The target was the TnpV protein.

Target sequence: MKEKIYDARTGMEYILIGDYYLPALKVPRTRPVGRWGMLHKAYLKLRKPAYYQSLLLNGKLDAVLADVEEQAAERYEVLIEQLSRREDVSEKLKEENQMEWVRRMRNLENRAAEIVKAELIYTFEGR

Starting minibinder sequence: SELEYIRQGQIVASAVIEIIEMFKDGKPLEDIENFMKIVRAKIDQLANRFKDNPKARDLFGDLKDILKPFEDRLEELKNQ

Predicted complex (target, then binder):
């Protein structure tokens, strides 16, 4: 069974999703959505389903998820820099003891991610 | 316009996928029903809005045909 087909009748490409051919979801200029945006999507679907459905039906979901992705990624990078500087996790440490640098980087990455989740992912701006 | 019915079709197709996922995830039947009624109304609205465009008529007809088995499934589950 083909993964996708073109239907001249509708002028649309159709993609096989499960047992059904659905019109291809095509967004001409979608800003990227990565791990942060996907986590926020999962949060909205679980905890704020009416808001999620409204964003979906108004064609605003992709923009909201892309905004969260951009904000979360920026916040994360700032936190990594601040924690690295405060806790002396530096290029010098990496040169002197690479495995300790990896261990400390992993720890601060986890802590930065938890801050980003609390501030930007596990929340919503609707009412 | 030609682009507008495509954009609306993409939005509705995404909503149909969400309905399928709600069934898979075991969401409460009332929640599935409420969302599905909204999606059906939107498809009917768009079919009327673009009724003079044969490609749009076929697209929204296909979306209604895809939705129909899930509507029937919901009614069966409510009667159990």
């Amino acid at each position: 069974m083909k993964e996708k087909i073109y239907d001249a009748r509708t002028g649309m490409e159709y993609i096989l999703i499960g047992d059904y051919y659905l019109p291809a979801l095509k967004v001409p200029r979608t800003r990227p959505v990565g791990r942060w945006g996907m986590l926020h999507k999962a949060y909205l679907k679980l905890r704020k389903p009416a808001y999620y459905q409204s964003l979906l039906l108004n064609g605003k979901l992709d923009a909201v998820l892309a905004d969260v992705e951009e904000q979360a990624a920026e916040r994360y990078e700032v936190l990594i820099e601040q924690l690295s500087r405060r806790e002396d996790v530096s290029e010098k440490l990496k040169e002197e003891n690479q495995m300790e640098w990896v261990r400390r980087m992993r720890n601060l990455e986890n802590r930065a991610a938890e801050i980003v989740k609390a501030e930007l992912i596990y929340t919503f701006e609707g009412r | 316009s030609e682009l507008e019915y495509i954009r609306q079709g993409q939005i509705v197709a995404s909503a149909v996928i969400e309905i399928i996922e709600m069934f898979k995830d075991g969401k409460p039947l009332e929640d599935i029903e409420n969302f599905m009624k909204i999606v059906r109304a939107k498809i009917d609205q768009l079919a009327n809005r673009f009724k003079d465009n044969p490609k749009a008529r076929d697209l929204f007809g296909d979306l209604k045909d895809i939705l129909k088995p899930f509507e029937d499934r919901l009614e069966e589950l409510k009667n159990q």

All structures and binding outcomes described here were predicted, and none came from measurement.

## Design 1

With Ile11Asn + Ala13Glu + Leu63Tyr included, the binder was predicted to fall far short of the starting sequence, which remained the template, the best design so far. Binder Ile11 had rested against target Leu57 and Gly59, and binder Ala13 and Leu63 against target Pro23. The variant could not be placed reliably. Polar groups probably suited these nonpolar surfaces poorly, but no single replacement could be blamed.

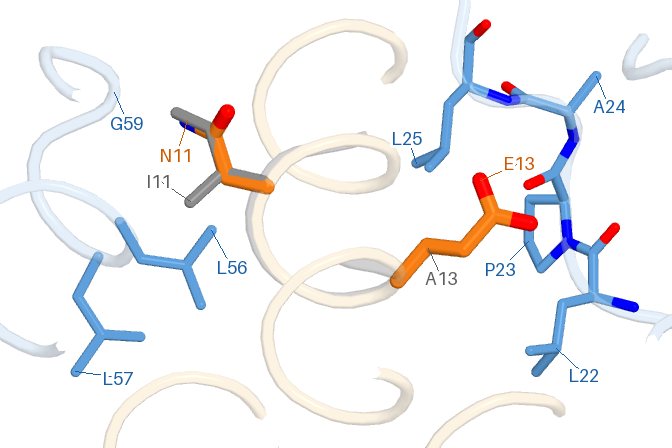
Ile11Asn and Ala13Glu overlaid on the template pose near target Pro23, Leu57 and Gly59, with old side chains gray, new ones orange and target residues blue. Only one of the repeated predictions is pictured each time, with dashes for its possible hydrogen bonds; the description keeps to bonds found in a majority of the models.

## Design 2

Asp58Ile left predicted affinity about level with the template. Isoleucine gave up a salt bridge to target Arg9 but lay against both Arg9 and Thr10, so packing may have compensated for the lost charge pair.

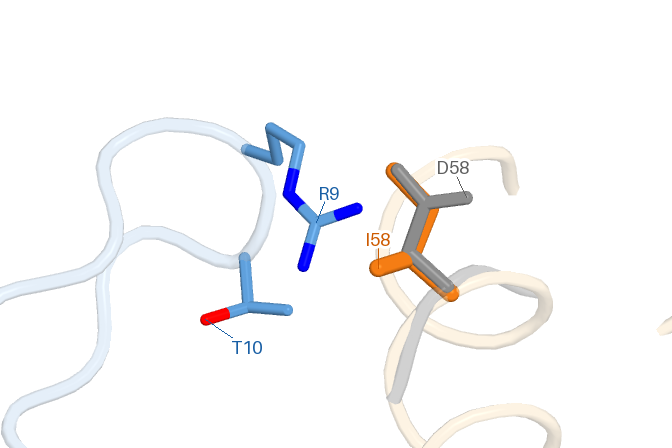
Asp58Ile beside target Arg9 and Thr10.

## Design 3

With Ile17Thr, modelled binding stayed essentially unchanged. The binder's isoleucine had contacted target Ile17, Leu22 and Leu25, whereas the smaller threonine reached only target Ile17. The leucine contacts apparently contributed little from this position.

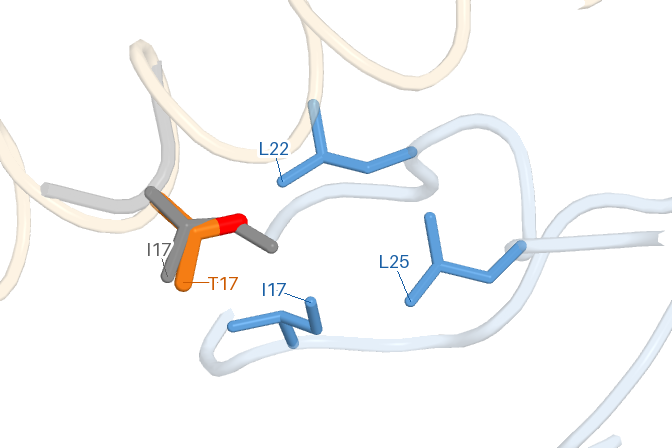
Binder Ile17Thr with target Ile17, Leu22 and Leu25.

## Design 4

The Gln10Glu variant was expected to bind about as tightly as the template. Glutamine had grazed target Met12, Ala24, Leu25 and Val27. The similarly sized glutamate settled against Leu25 but found no partner for its charge.

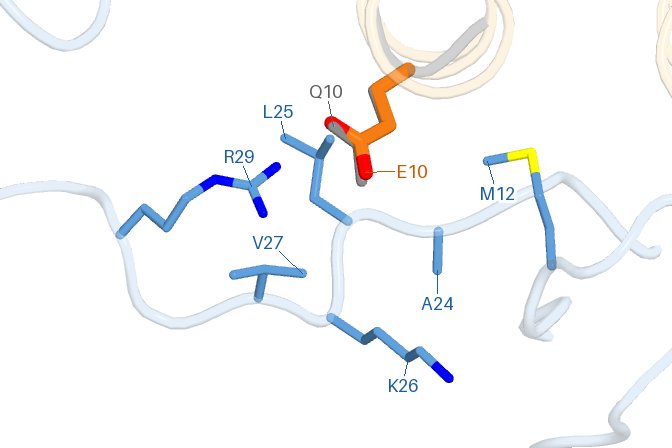
Gln10Glu among target Met12, Ala24, Leu25 and Val27.

## Design 5

The Lys55Gln variant was predicted to bind about as well as the template. Both side chains lay against target Thr10, suggesting that this contact did not need a positive charge.

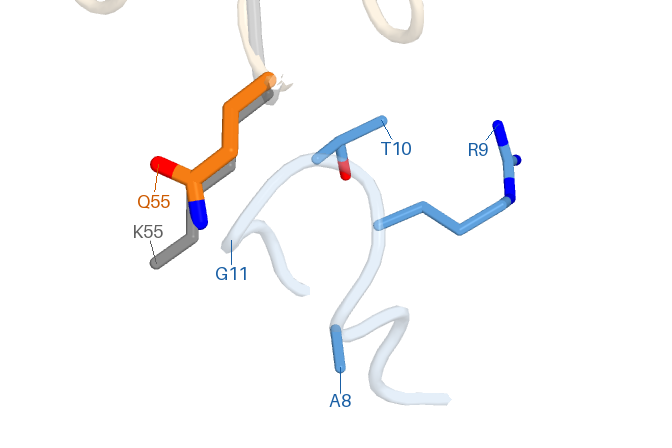
Lys55Gln near target Arg9 and Thr10.

## Design 6

In the predictions, Leu59Asn looked like a worse binder than the template. Leucine had covered target Thr10, Met12 and Pro23, whereas asparagine held no consistent contact. The binder shifted, and its Tyr5, Ile6 and Ala13 lost their respective contacts with those same residues. New contacts, from binder Ile17 to target Val27 and from binder Phe23 to target Tyr20 and Leu22, did not compensate. The hydrophobic leucine probably helped hold the binder in position.

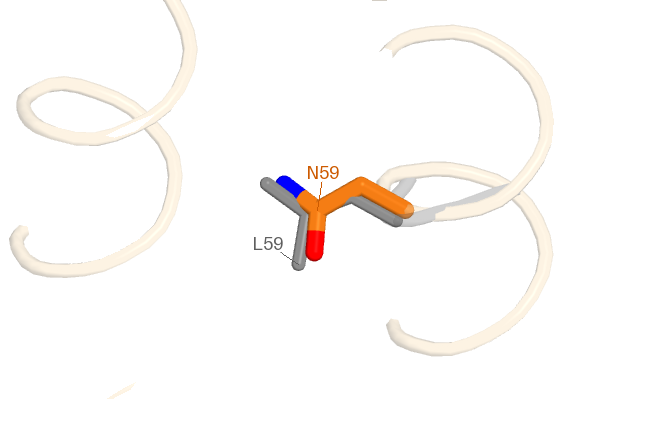
Leu59Asn, with the template overlaid on the new pose.

## Design 7

With Asp62Tyr included, the binder was predicted to track the template closely. Aspartate had formed a salt bridge with target Arg9 and a hydrogen bond with Tyr14, but lay near the negatively charged Asp7. Tyrosine instead leaned on target Tyr14 and Tyr21 and hydrogen-bonded to the Tyr21 backbone, while binder Ile66 reached target Tyr20. The two arrangements appeared roughly equivalent.

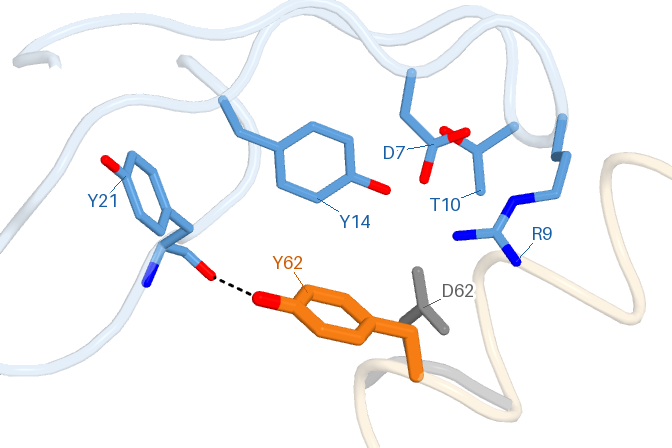
Asp62Tyr with target Asp7, Arg9, Tyr14 and Tyr21.

## Design 8

Lys42Arg gave a computed affinity similar to the template's. Lysine had only brushed target Leu57, whereas arginine hydrogen-bonded to its backbone. Competition from water may have limited the value of that bond.

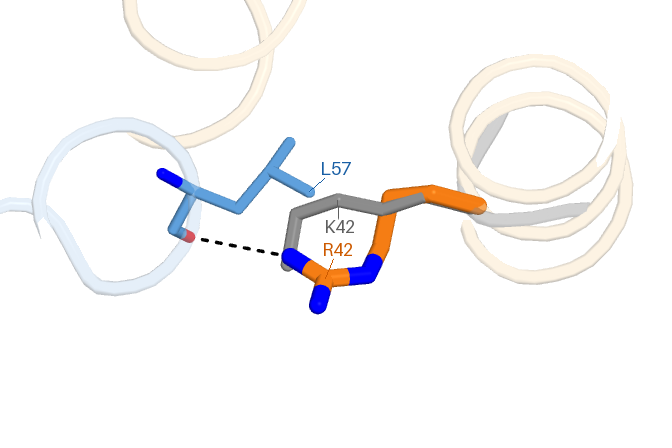
Lys42Arg beside target Leu57.

## Design 9

Predicted binding held steady with Ile6Leu. Both isomers contacted target Met12, which seemed indifferent to their branching.

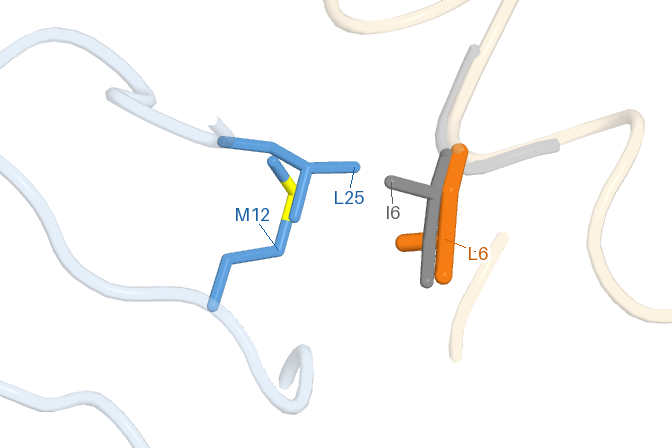
Ile6Leu near target Met12 and Leu25.

## Design 10

The Glu21Asp + Val39Leu + Phe70Tyr variant was expected to bind about as tightly as the template. Binder position 21 went from no consistent contact to a glancing one with target Lys45, position 39 still skimmed target Leu57, and the ring at 70 stayed against target Tyr20. These conservative replacements largely preserved the interface chemistry.

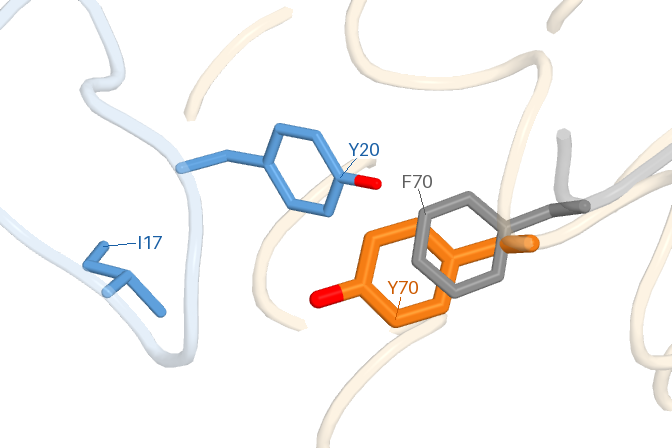
Phe70Tyr with target Ile17 and Tyr20.

## Design 11

The Glu18Arg + Lys55Leu + Asp62Met variant was predicted to bind far worse than the template, and yielded no reliable complex. Binder Glu18 and Asp62 had formed salt bridges with target Lys45 and Arg9, respectively, and binder Lys55 had touched target Thr10. Removing both bridges while placing a positive charge near Lys45 was a plausible cause, although the replacements were not tested separately.

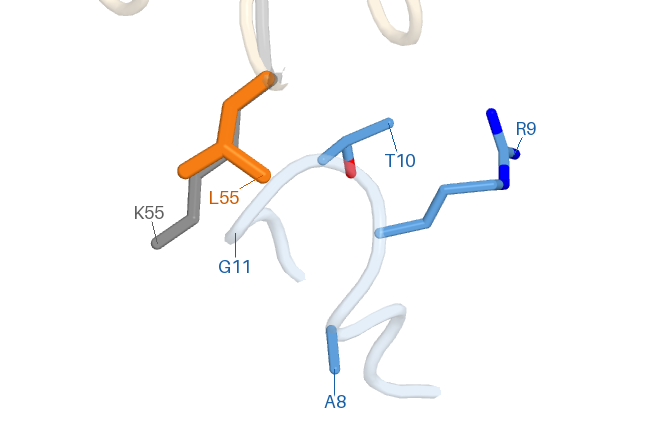
Lys55Leu overlaid on the template pose near target Arg9 and Thr10.

## Design 12

As modelled, Tyr5Trp looked neither better nor worse than the template. Tyrosine's hydrogen bond to the target Thr10 backbone disappeared, and tryptophan found no stable partner. Binder Ile6 lost target Met12 and binder Leu59 lost target Thr10, while binder Gln10 gained target Leu25. The hydrogen bond therefore seemed dispensable.

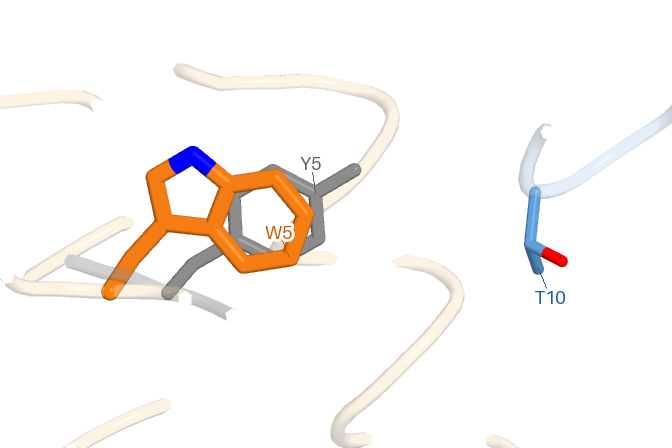
Tyr5Trp beside target Thr10.

## Design 13

With Val16Phe included, the binder was predicted to outbind the template. Valine had scarcely reached target Leu22, whereas the larger ring rested against it, probably burying more hydrophobic surface. Binder Gln10 also gained target Leu25, although binder Ile17, Lys55 and Leu59 lost target Leu22, Thr10 and Pro23, respectively. This design replaced the starting sequence as the template.

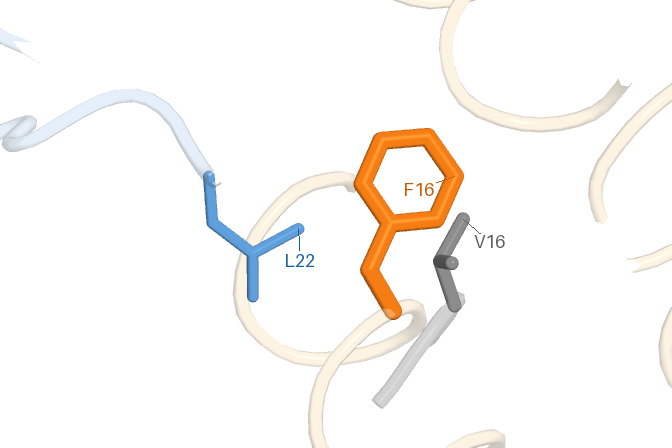
Val16Phe beside target Leu22.

## Design 14

Glu18Val lowered predicted affinity relative to the template and was not retained. Glutamate had formed a salt bridge with target Lys45, hydrogen-bonded to Tyr52 and lain against Tyr52 and Leu56. The short, uncharged valine only grazed the latter two, suggesting that this site rewarded charge pairing and reach.

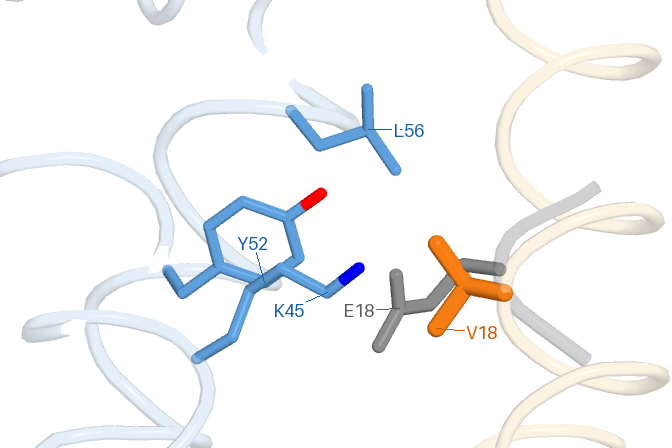
Glu18Val with target Lys45, Tyr52 and Leu56.

## Design 15

With Ser14Gly + Ala15Met + Val39Tyr, predicted binding fell sharply. The original residues had only marginal contacts with target Leu56 and Leu57, and the variant had no dependable placement, so contacts did not explain the loss. Glycine may have destabilized the first helix, or the larger side chains may have crowded the interface.

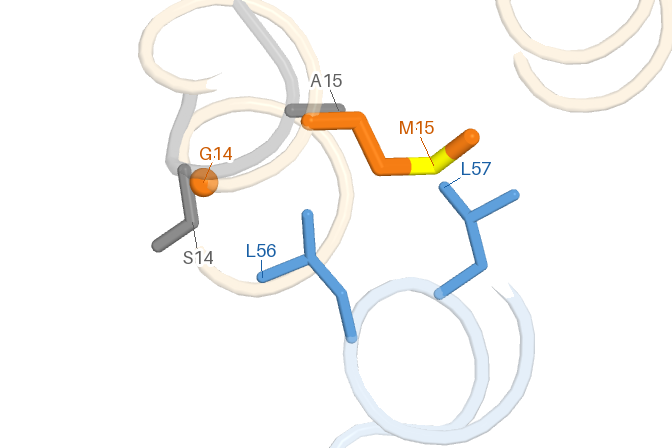
Ser14Gly and Ala15Met overlaid on the template pose near target Leu56 and Leu57.

## Design 16

The Ser14Ala variant was expected to bind about as tightly as the template, which was kept. Both residues merely brushed target Leu56, and the serine hydroxyl appeared unnecessary.

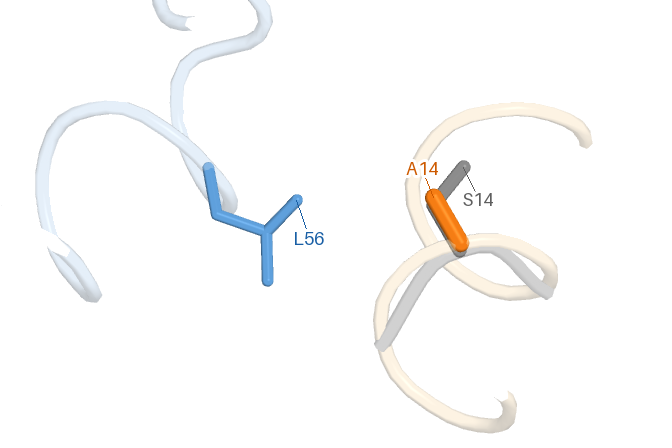
Ser14Ala beside target Leu56.

## Design 17

The Ala13Ile variant was predicted to bind better than the template. Alanine had only skimmed target Pro23 and Leu25, whereas isoleucine engaged both along with Leu22, apparently filling space over a hydrophobic patch. Binder Leu3, Ile6 and Ile38 gained contacts with target Pro28, Leu25 and Leu57, respectively, while binder Gln10 lost target Leu25. Ala13Ile joined Val16Phe in the template.

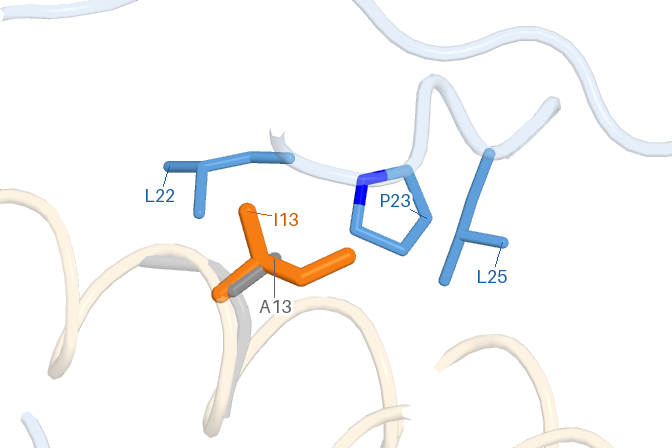
Ala13Ile with target Leu22, Pro23 and Leu25.

## Design 18

In the predictions, Ser14Asn + Ile38Leu + Asp58Ile looked like a better binder than the template, and all three replacements were carried forward. Binder position 14 still grazed target Leu56, and position 38 stayed against target Leu57. Binder Ile58 contacted target Thr10, where aspartate had lacked a steady partner in this template, and binder Asp62 gained packing against target Tyr14. The added packing may have helped, but no replacement could be credited individually, and Asp58Ile alone had been neutral in the starting sequence.

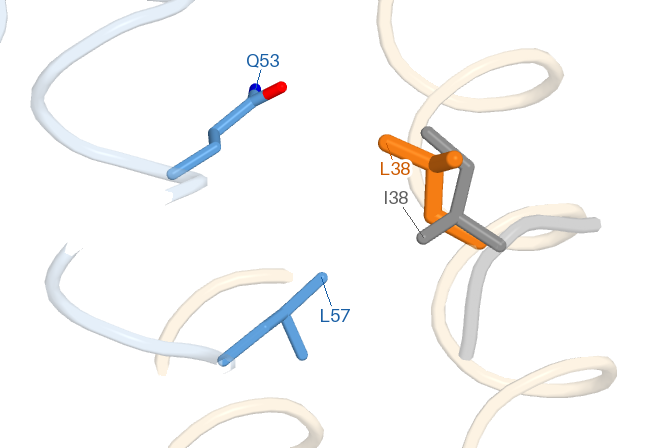
Ile38Leu with target Gln53 and Leu57.

## The best design and the target's preferences

Design 18 ranked highest and was predicted to bind far better than the start, from which it differed by Ala13Ile + Ser14Asn + Val16Phe + Ile38Leu + Asp58Ile.

Final sequence: SELEYIRQGQIVINAFIEIIEMFKDGKPLEDIENFMKLVRAKIDQLANRFKDNPKARILFGDLKDILKPFEDRLEELKNQ

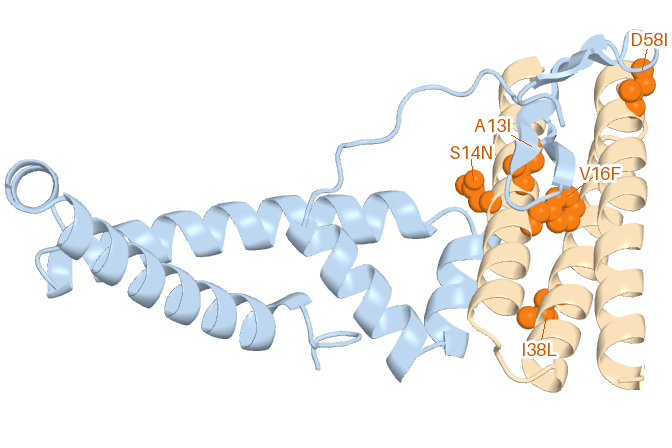
The final complex, with the target pale blue, the binder pale orange and side chains that differ from the start as orange spheres.

The predictions favored hydrophobic coverage of target Leu22, Pro23 and Leu25, most clearly through isoleucine at binder position 13 and phenylalanine at 16. They also favored the nonpolar binder Leu59 against target Met12, and binder Glu18 paired with target Lys45 and Tyr52. Other hydrophobic contacts were present but not tested singly: binder Ile11, Phe35 and Leu38 around target Leu57, binder Leu63 and Ile66 on target Pro23, and the binder's aromatic residue 70 on target Tyr20.

The single replacements tried at binder positions 5, 6, 10, 14, 17, 42, 55, 58 and 62 made little predicted difference. The predictions disfavored a short polar residue at 59 and loss of the glutamate at 18. Least favored were combinations that placed polar groups on the hydrophobic patches, removed both acidic residues at 18 and 62, or joined glycine at 14 with bulky side chains at 15 and 39.